An aspartate on one of the target's helices sat at the heart of this binding site, met by heavy-chain arginines on its side chain and a light-chain lysine on its backbone. The target was a CRM domain-containing protein, and the binder was an antibody Fv. All structures and binding effects here were computed, not measured.

The target: MIKQANIQLGKNGITENFIKTLQDHFKNHGSVRISVLKSAGHDKSKVKEYTNEIIDKLGKRYTAKAIGFVIVIKKWRKNVR

The starting design: VH: QVQLVQSGAEVKKPGASVKVSCKASGYTFTNVRMHWVRQAPGQGLEWMGRIDIGDDYTKYAPRLQDRVTMTRDTSTSTVYMELSSLRSEDTAVYYCARGEGYYSNYLPYWGQGTTVTVSS VL: DVVMTQSPLSLPVTLGQPASISCKSSQSLKKFDGEIALNWFQQRPGQSPRRLIYEGSNRDSGVPDRFSGSGSGTDFTLKISRVEAEDVGVYYCMQYVGTISTFGQGTRLEIK

The predicted pose of the binder on its target:
Amino acid sequence: MIKQANIQLGKNGITENFIKTLQDHFKNHGSVRISVLKSAGHDKSKVKEYTNEIIDKLGKRYTAKAIGFVIVIKKWRKNVR
Amino acid sequence: QVQLVQSGAEVKKPGASVKVSCKASGYTFTNVRMHWVRQAPGQGLEWMGRIDIGDDYTKYAPRLQDRVTMTRDTSTSTVYMELSSLRSEDTAVYYCARGEGYYSNYLPYWGQGTTVTVSS
Amino acid sequence: DVVMTQSPLSLPVTLGQPASISCKSSQSLKKFDGEIALNWFQQRPGQSPRRLIYEGSNRDSGVPDRFSGSGSGTDFTLKISRVEAEDVGVYYCMQYVGTISTFGQGTRLEIK
Repeated sequence: MIKQANIQLGKNGITENFIKTLQDHFKNHGSVRISVLKSAGHDKSKVKEYTNEIIDKLGKRYTAKAIGFVIVIKKWRKNVR
Repeated sequence: QVQLVQSGAEVKKPGASVKVSCKASGYTFTNVRMHWVRQAPGQGLEWMGRIDIGDDYTKYAPRLQDRVTMTRDTSTSTVYMELSSLRSEDTAVYYCARGEGYYSNYLPYWGQGTTVTVSS
Repeated sequence: DVVMTQSPLSLPVTLGQPASISCKSSQSLKKFDGEIALNWFQQRPGQSPRRLIYEGSNRDSGVPDRFSGSGSGTDFTLKISRVEAEDVGVYYCMQYVGTISTFGQGTRLEIK
């Protein structure tokens, strides 16, 4: 059983469709690994911005951490925030 | 127990800048989100922006983002809001408001307000 | 931006009677995890705003049980079952569904 899904973030950024994709992956996974592509703005300030936007949109049961140009999001059963 | 104490009233001329401080006490977390909200005389509340103290991330209301800057000093649990190129329409009471817990948005804690008057 | 529209903007009420304040958003306030991203605030004359309701329906500590919040999606209501003199003030809803927060215009509650 796969615990982590992998998806990419491209030039369109955090769209409604991207958030929908996250929802779908969390139906079957406890975490999602997001690779931030060069077309999405490949620098640490952009990665931080994307990370915070995702956290704001997902809600209290999710945490996110940026490691280089990868954002790892975890779903928790309890509110962690 | 959580208290937000803001700096005193300011009188400014058009074109100047103002910097308002908000010091938190009774605080136990570094991952706090501070919001700034203003209210012109007789008007409603206007959200200006927020700063996440732990990672220094800011987001501003689009109407203000060219003129507002929010900063923090983690050693003193103090947040600053600076508004530049002041206009008479910026006359307002400026509030800081803090969420509860990790990056919260539901503002149980408000400062006492800082009156900024912009007049010729 | 998510637009928050309150009605009525002015609400004169007889003491002891119920009051109802509507807040409508231009898009859903339901976050991904099901959180309802809506707060209600009360501002008494001359005071800072005070949180009444968080996450659409949860009363803050110390808020009387005559206050209740309800609604989902884009339609939300703050109700006061029996208005008291101390309830005079302006009531605001605020959304935080994305990265930008916005307030409604406010509803001024007055005693007839």

Numbering runs sequentially along each chain, and residues without a chain label belong to the target. At the start, heavy-chain R33 and R50 formed salt bridges with that aspartate, D56. Heavy-chain Y57 lay against the same helix, while the light chain reached the loop around K60.

Grafting heavy-chain D55S + light-chain E35S onto the starting design loosened its predicted grip. The aspartate had rested against K48 and the glutamate against K60, so both mutations removed an acid beside a target lysine. The variant could not be placed reliably, leaving the cause open.

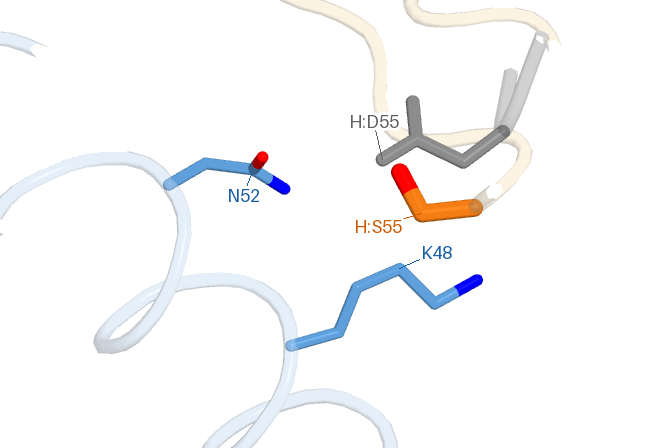
Heavy-chain D55S near target K48 and N52, with the old side chain gray, the new one orange and target residues blue. Each close-up shows one of several predicted models, with close polar atoms joined by dashes; only those that persist from model to model count as bonds in the text.

Light-chain E35Y alone was a probable impairment. It put a bulky, neutral ring where the glutamate had met K60, but the modelled complex was too uncertain to explain the result.

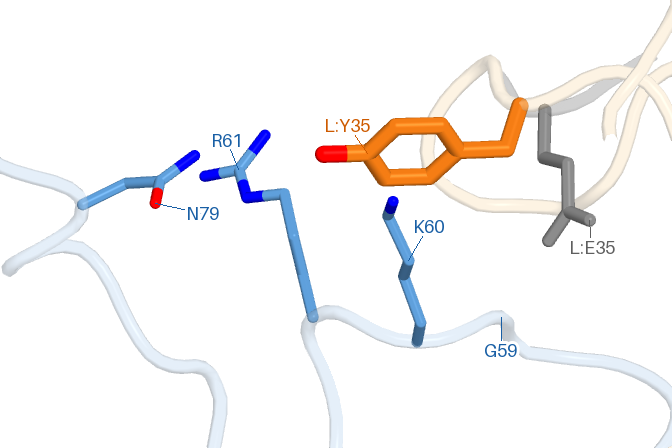
Light-chain E35Y with target G59, K60, R61 and N79.

Heavy-chain D55M was evaluated next, and the prediction was favorable. Methionine kept the backbone hydrogen bond to K48 and settled against T51 and I55, suggesting that this stretch of helix suited a long, nonpolar side chain. Heavy-chain Y102 also gained contacts with I55, T63 and A64, although the light chain lost some of its own. This became the working design.

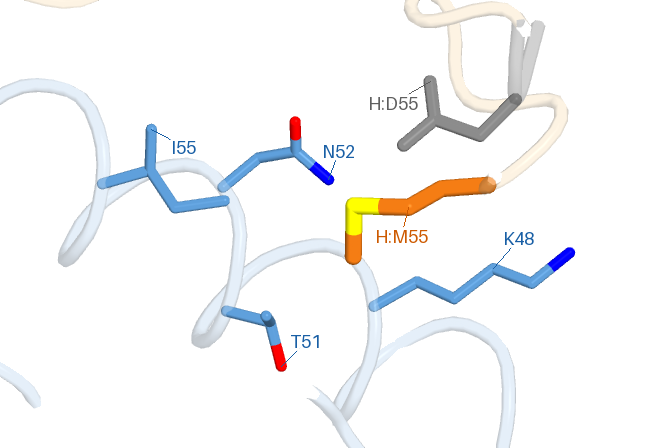
Heavy-chain D55M with target K48, T51, N52 and I55.

The heavy-chain Y103I mutant was expected to bind less avidly than the working design. Tyrosine had leaned on I55, whereas isoleucine only grazed R81, and neighboring heavy-chain Y102 let go of I55 and V80. The ring may have helped seat the whole CDR-H3 loop.

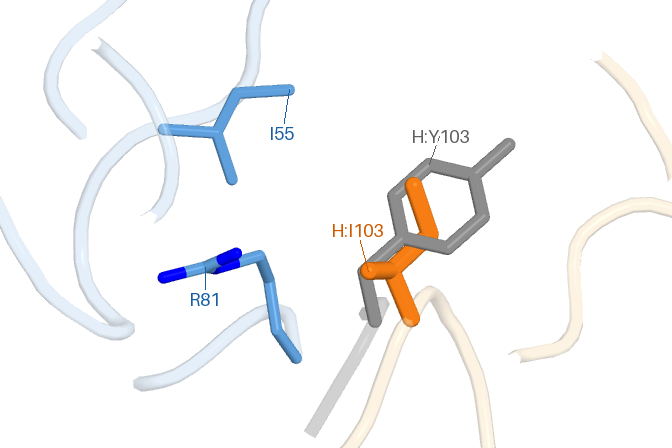
Heavy-chain Y103I with target I55 and R81.

Introducing light-chain F32V improved the modelled grip, and the mutation was carried forward. Valine touched I19 and Q23 as phenylalanine had, though without the backbone hydrogen bond to Q23. A compact hydrophobic group may have fitted more easily, but the contacts showed no clear reason for the gain.

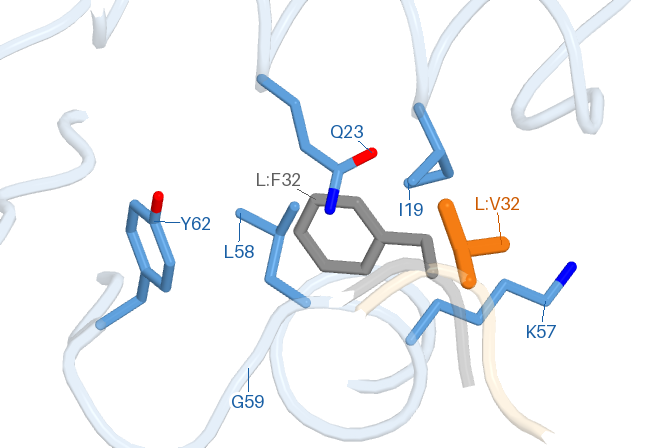
Light-chain F32V with target I19, Q23, K57, L58, G59 and Y62.

Light-chain E55A was a probable wash and was not kept. Its salt bridge to K60 disappeared, but light-chain E35 formed one instead, which plausibly made up the loss.

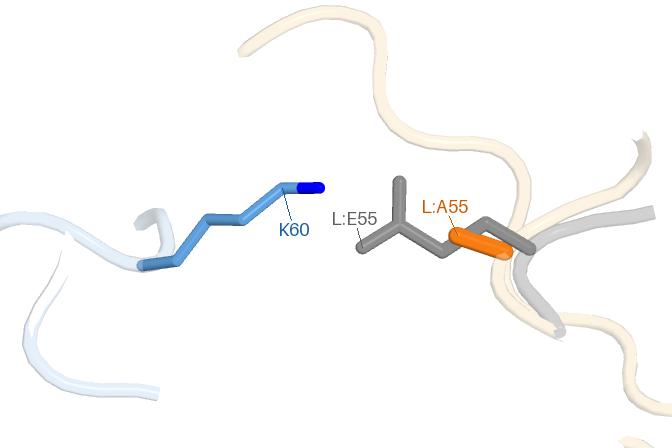
Light-chain E55A with target K60.

For heavy-chain G101E, the computed call was strongly unfavorable. Glycine had only brushed V80 and R81, and glutamate found no firmer contact. Next door, heavy-chain Y102 lost its packing against I55 and its hydrogen bonds to A64 and V80. The loop probably depended on glycine's small size or flexibility.

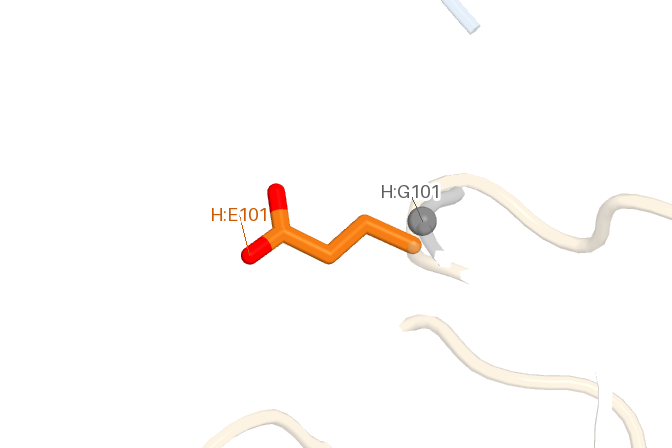
Heavy-chain G101E, with the old binder laid onto the new pose and no target residue close enough to draw.

The heavy-chain M55S + S104D mutant was predicted to bind far less avidly. Serine retained the backbone hydrogen bond to K48 but gave up methionine's packing against K48, T51 and N52. The new aspartate, like the serine it replaced, hardly reached R81, and CDR-H3 lost contacts with V80 and I55. Either mutation could have been responsible.

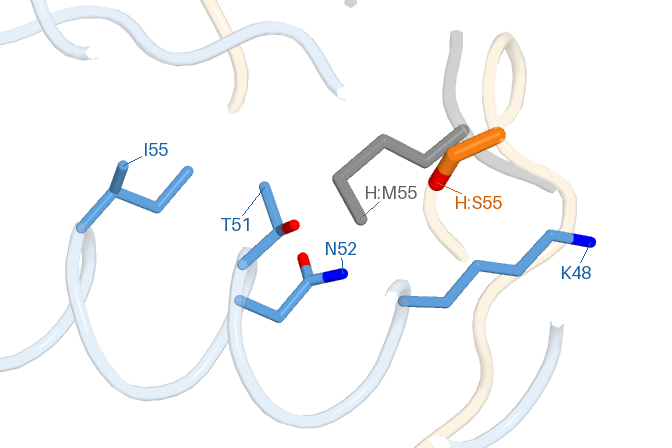
Heavy-chain M55S with target K48, T51, N52 and I55.

Putting heavy-chain M55Q into the working design weakened its predicted hold. Glutamine traded methionine's packing for a hydrogen bond to N52, and heavy-chain Y102 slipped away from I55, T63 and A64. Since the two side chains are similar in length, nonpolar character seemed to matter here.

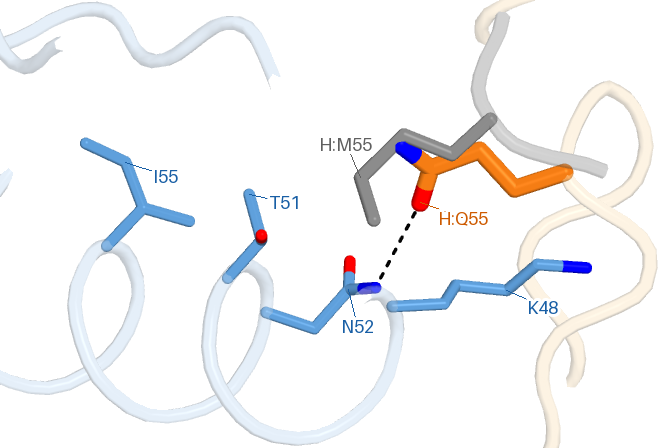
Heavy-chain M55Q with target K48, T51, N52 and I55.

Heavy-chain E100Y came out as a probable impairment. Both side chains merely skimmed R81, so the contacts did not explain the difference.

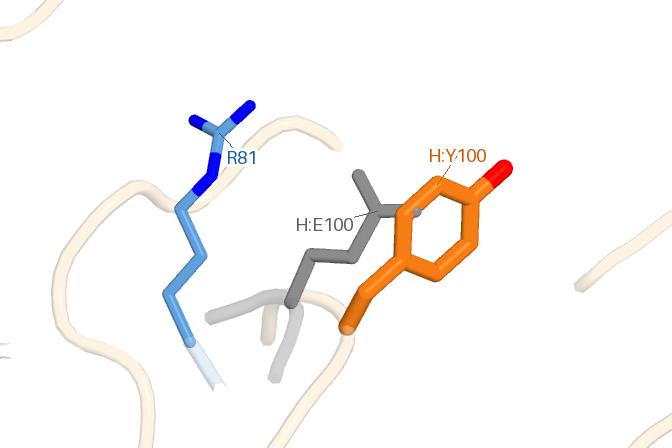
Heavy-chain E100Y with target R81.

When light-chain E55Q was evaluated, the prediction was unfavorable. Glutamine still lay against K60 but had no charge to pair with it. Light-chain E35 contacted the lysine too, yet without the substitute salt bridge seen in the alanine variant, which may be why the two fared differently.

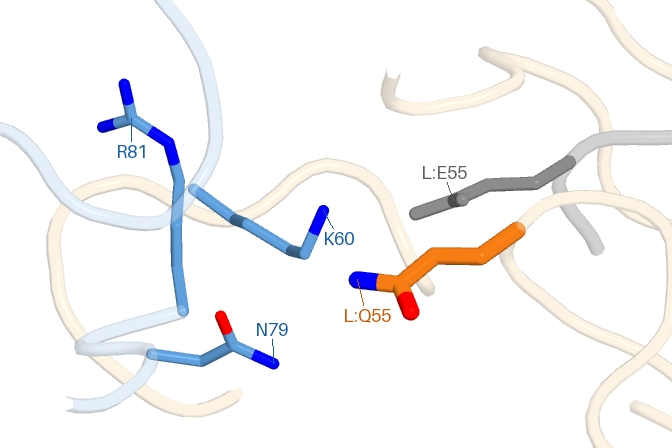
Light-chain E55Q with target K60, N79 and R81.

Light-chain E35Y, now made in the working design, was expected to leave binding about the same and was not adopted. The glutamate had only a glancing contact with K60 by this stage, while tyrosine packed against it. The same mutation had hurt the starting design, so its effect apparently depended on the surrounding interface.

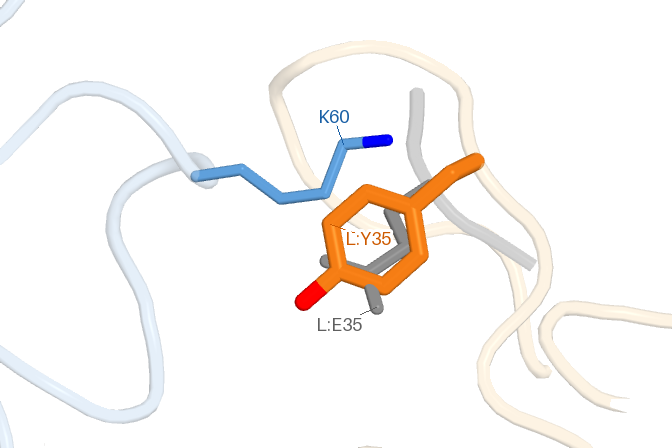
Light-chain E35Y with target K60.

Adding heavy-chain D56Y + light-chain V32G loosened the modelled grip. The heavy-chain position scarcely met K48 before or after. Glycine made backbone hydrogen bonds with Q23 and K57 but surrendered valine's packing against I19 and Q23. That loss was a plausible cause, though neither mutation was tested alone.

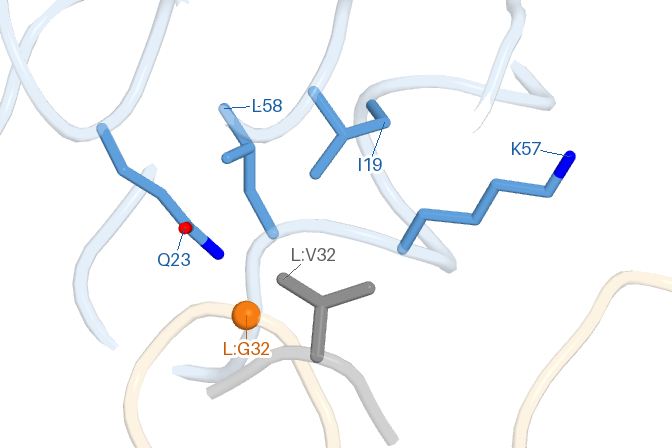
Light-chain V32G with target I19, Q23, K57 and L58.

Heavy-chain M55D + G101H was a probable impairment, and a large one. Aspartate kept only the backbone hydrogen bond to K48, and histidine found no lasting partner. Heavy-chain Y102 again lost I55, T63 and A64, echoing the earlier replacements of both the methionine and the glycine.

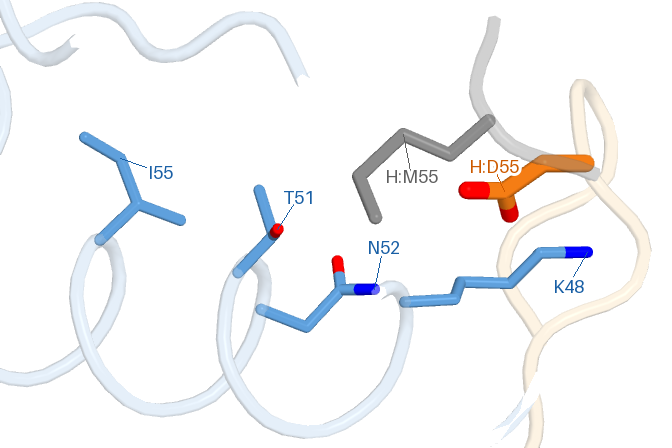
Heavy-chain M55D with target K48, T51, N52 and I55.

Heavy-chain R33Y + light-chain E35T drew a strongly favorable prediction and became the working design. Tyrosine exchanged arginine's salt bridge to D56 for a hydrogen bond and laid its ring against N52 and D56, while heavy-chain R50 still supplied a countercharge. Threonine lost even the glutamate's faint contact with K60.

Nearby, heavy-chain D52 met N52, and heavy-chain Y57 and K59 gained a hydrogen bond and a salt bridge, respectively, to E49, though some other packing on N52 and D56 was lost. A better fit along the helix was a reasonable explanation, but the credit belonged to the pair.

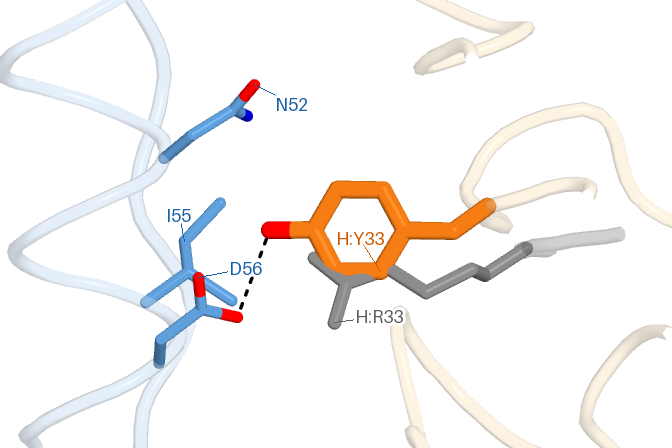
Heavy-chain R33Y with target N52, I55 and D56.

The heavy-chain Y102H mutant was expected to bind much less avidly. Tyrosine had nestled among I55, T63, V80 and R81 and hydrogen-bonded to the backbone of A64. Histidine kept T63, R81 and a backbone hydrogen bond with V80, but seemed too short to reach I55 and A64.

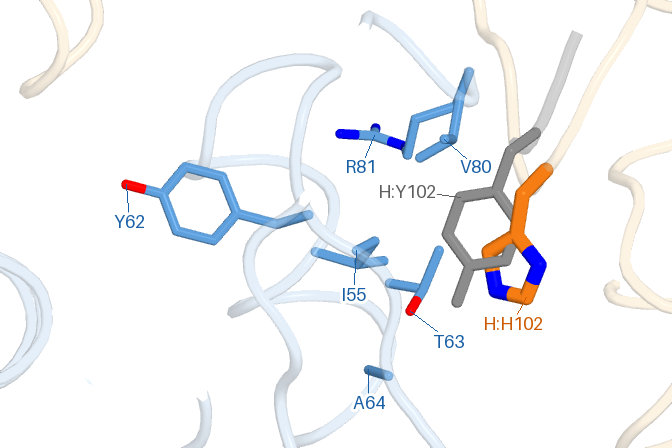
Heavy-chain Y102H with target I55, Y62, T63, A64, V80 and R81.

Grafting heavy-chain N105D onto the working design sharply weakened its predicted grip. Asparagine had hydrogen-bonded to D56, and an acid there would likely repel that aspartate. No dependable structure emerged to confirm this.

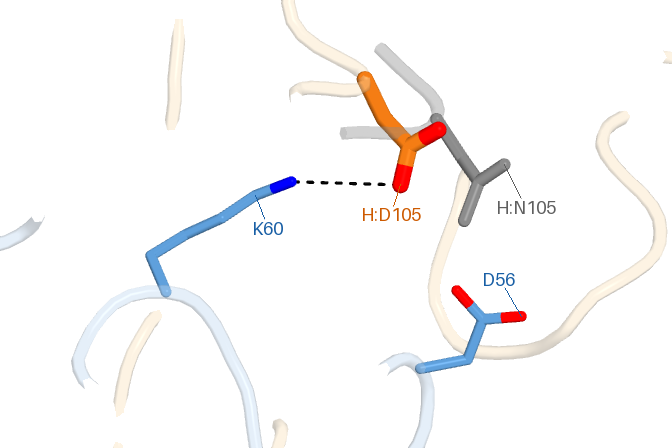
Heavy-chain N105D with target D56 and K60.

Heavy-chain Y102M was a severe predicted impairment. Of the tyrosine's contacts, methionine preserved only packing against V80, and the salt bridge from heavy-chain K59 to E49 vanished, as it had with histidine. A flexible hydrophobic chain apparently could not replace a ring tipped with a hydroxyl.

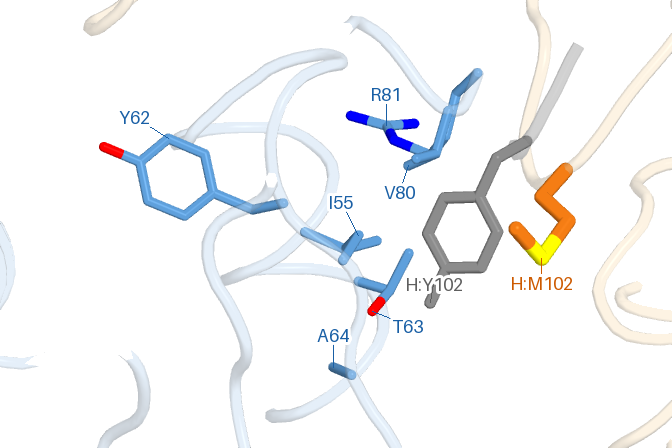
Heavy-chain Y102M with target I55, Y62, T63, A64, V80 and R81.

The best design overall carried heavy-chain R33Y + D55M and light-chain F32V + E35T. It was predicted to bind far better than the start, with a confidently modelled interface.

Its sequence: VH: QVQLVQSGAEVKKPGASVKVSCKASGYTFTNVYMHWVRQAPGQGLEWMGRIDIGMDYTKYAPRLQDRVTMTRDTSTSTVYMELSSLRSEDTAVYYCARGEGYYSNYLPYWGQGTTVTVSS VL: DVVMTQSPLSLPVTLGQPASISCKSSQSLKKVDGTIALNWFQQRPGQSPRRLIYEGSNRDSGVPDRFSGSGSGTDFTLKISRVEAEDVGVYYCMQYVGTISTFGQGTRLEIK

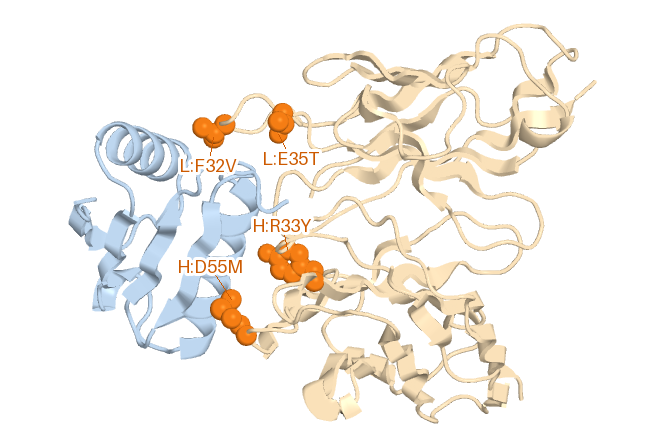
The final complex, with the target pale blue, the binder pale orange and side chains that differ from the start as orange spheres.

For this target, the predictions favored surrounding D56 with hydrogen-bond donors and a positive charge: heavy-chain N105, R50 and Y33, the last tested only alongside light-chain T35. Along the same helix, they preferred nonpolar heavy-chain M55 against K48 and T51, with heavy-chain Y57 and K59 engaging E49. In CDR-H3, they favored heavy-chain G101 followed by Y102, spanning from I55 to V80, and Y103, resting on I55. On the light chain, they favored a small hydrophobic residue at position 32 and an acid able to pair with K60.

The changes they argued against were polar replacements for heavy-chain M55, larger residues at heavy-chain G101, giving up the tyrosines at heavy-chain 102 and 103, leaving K60 without a salt bridge, and facing D56 with an acid at heavy-chain 105.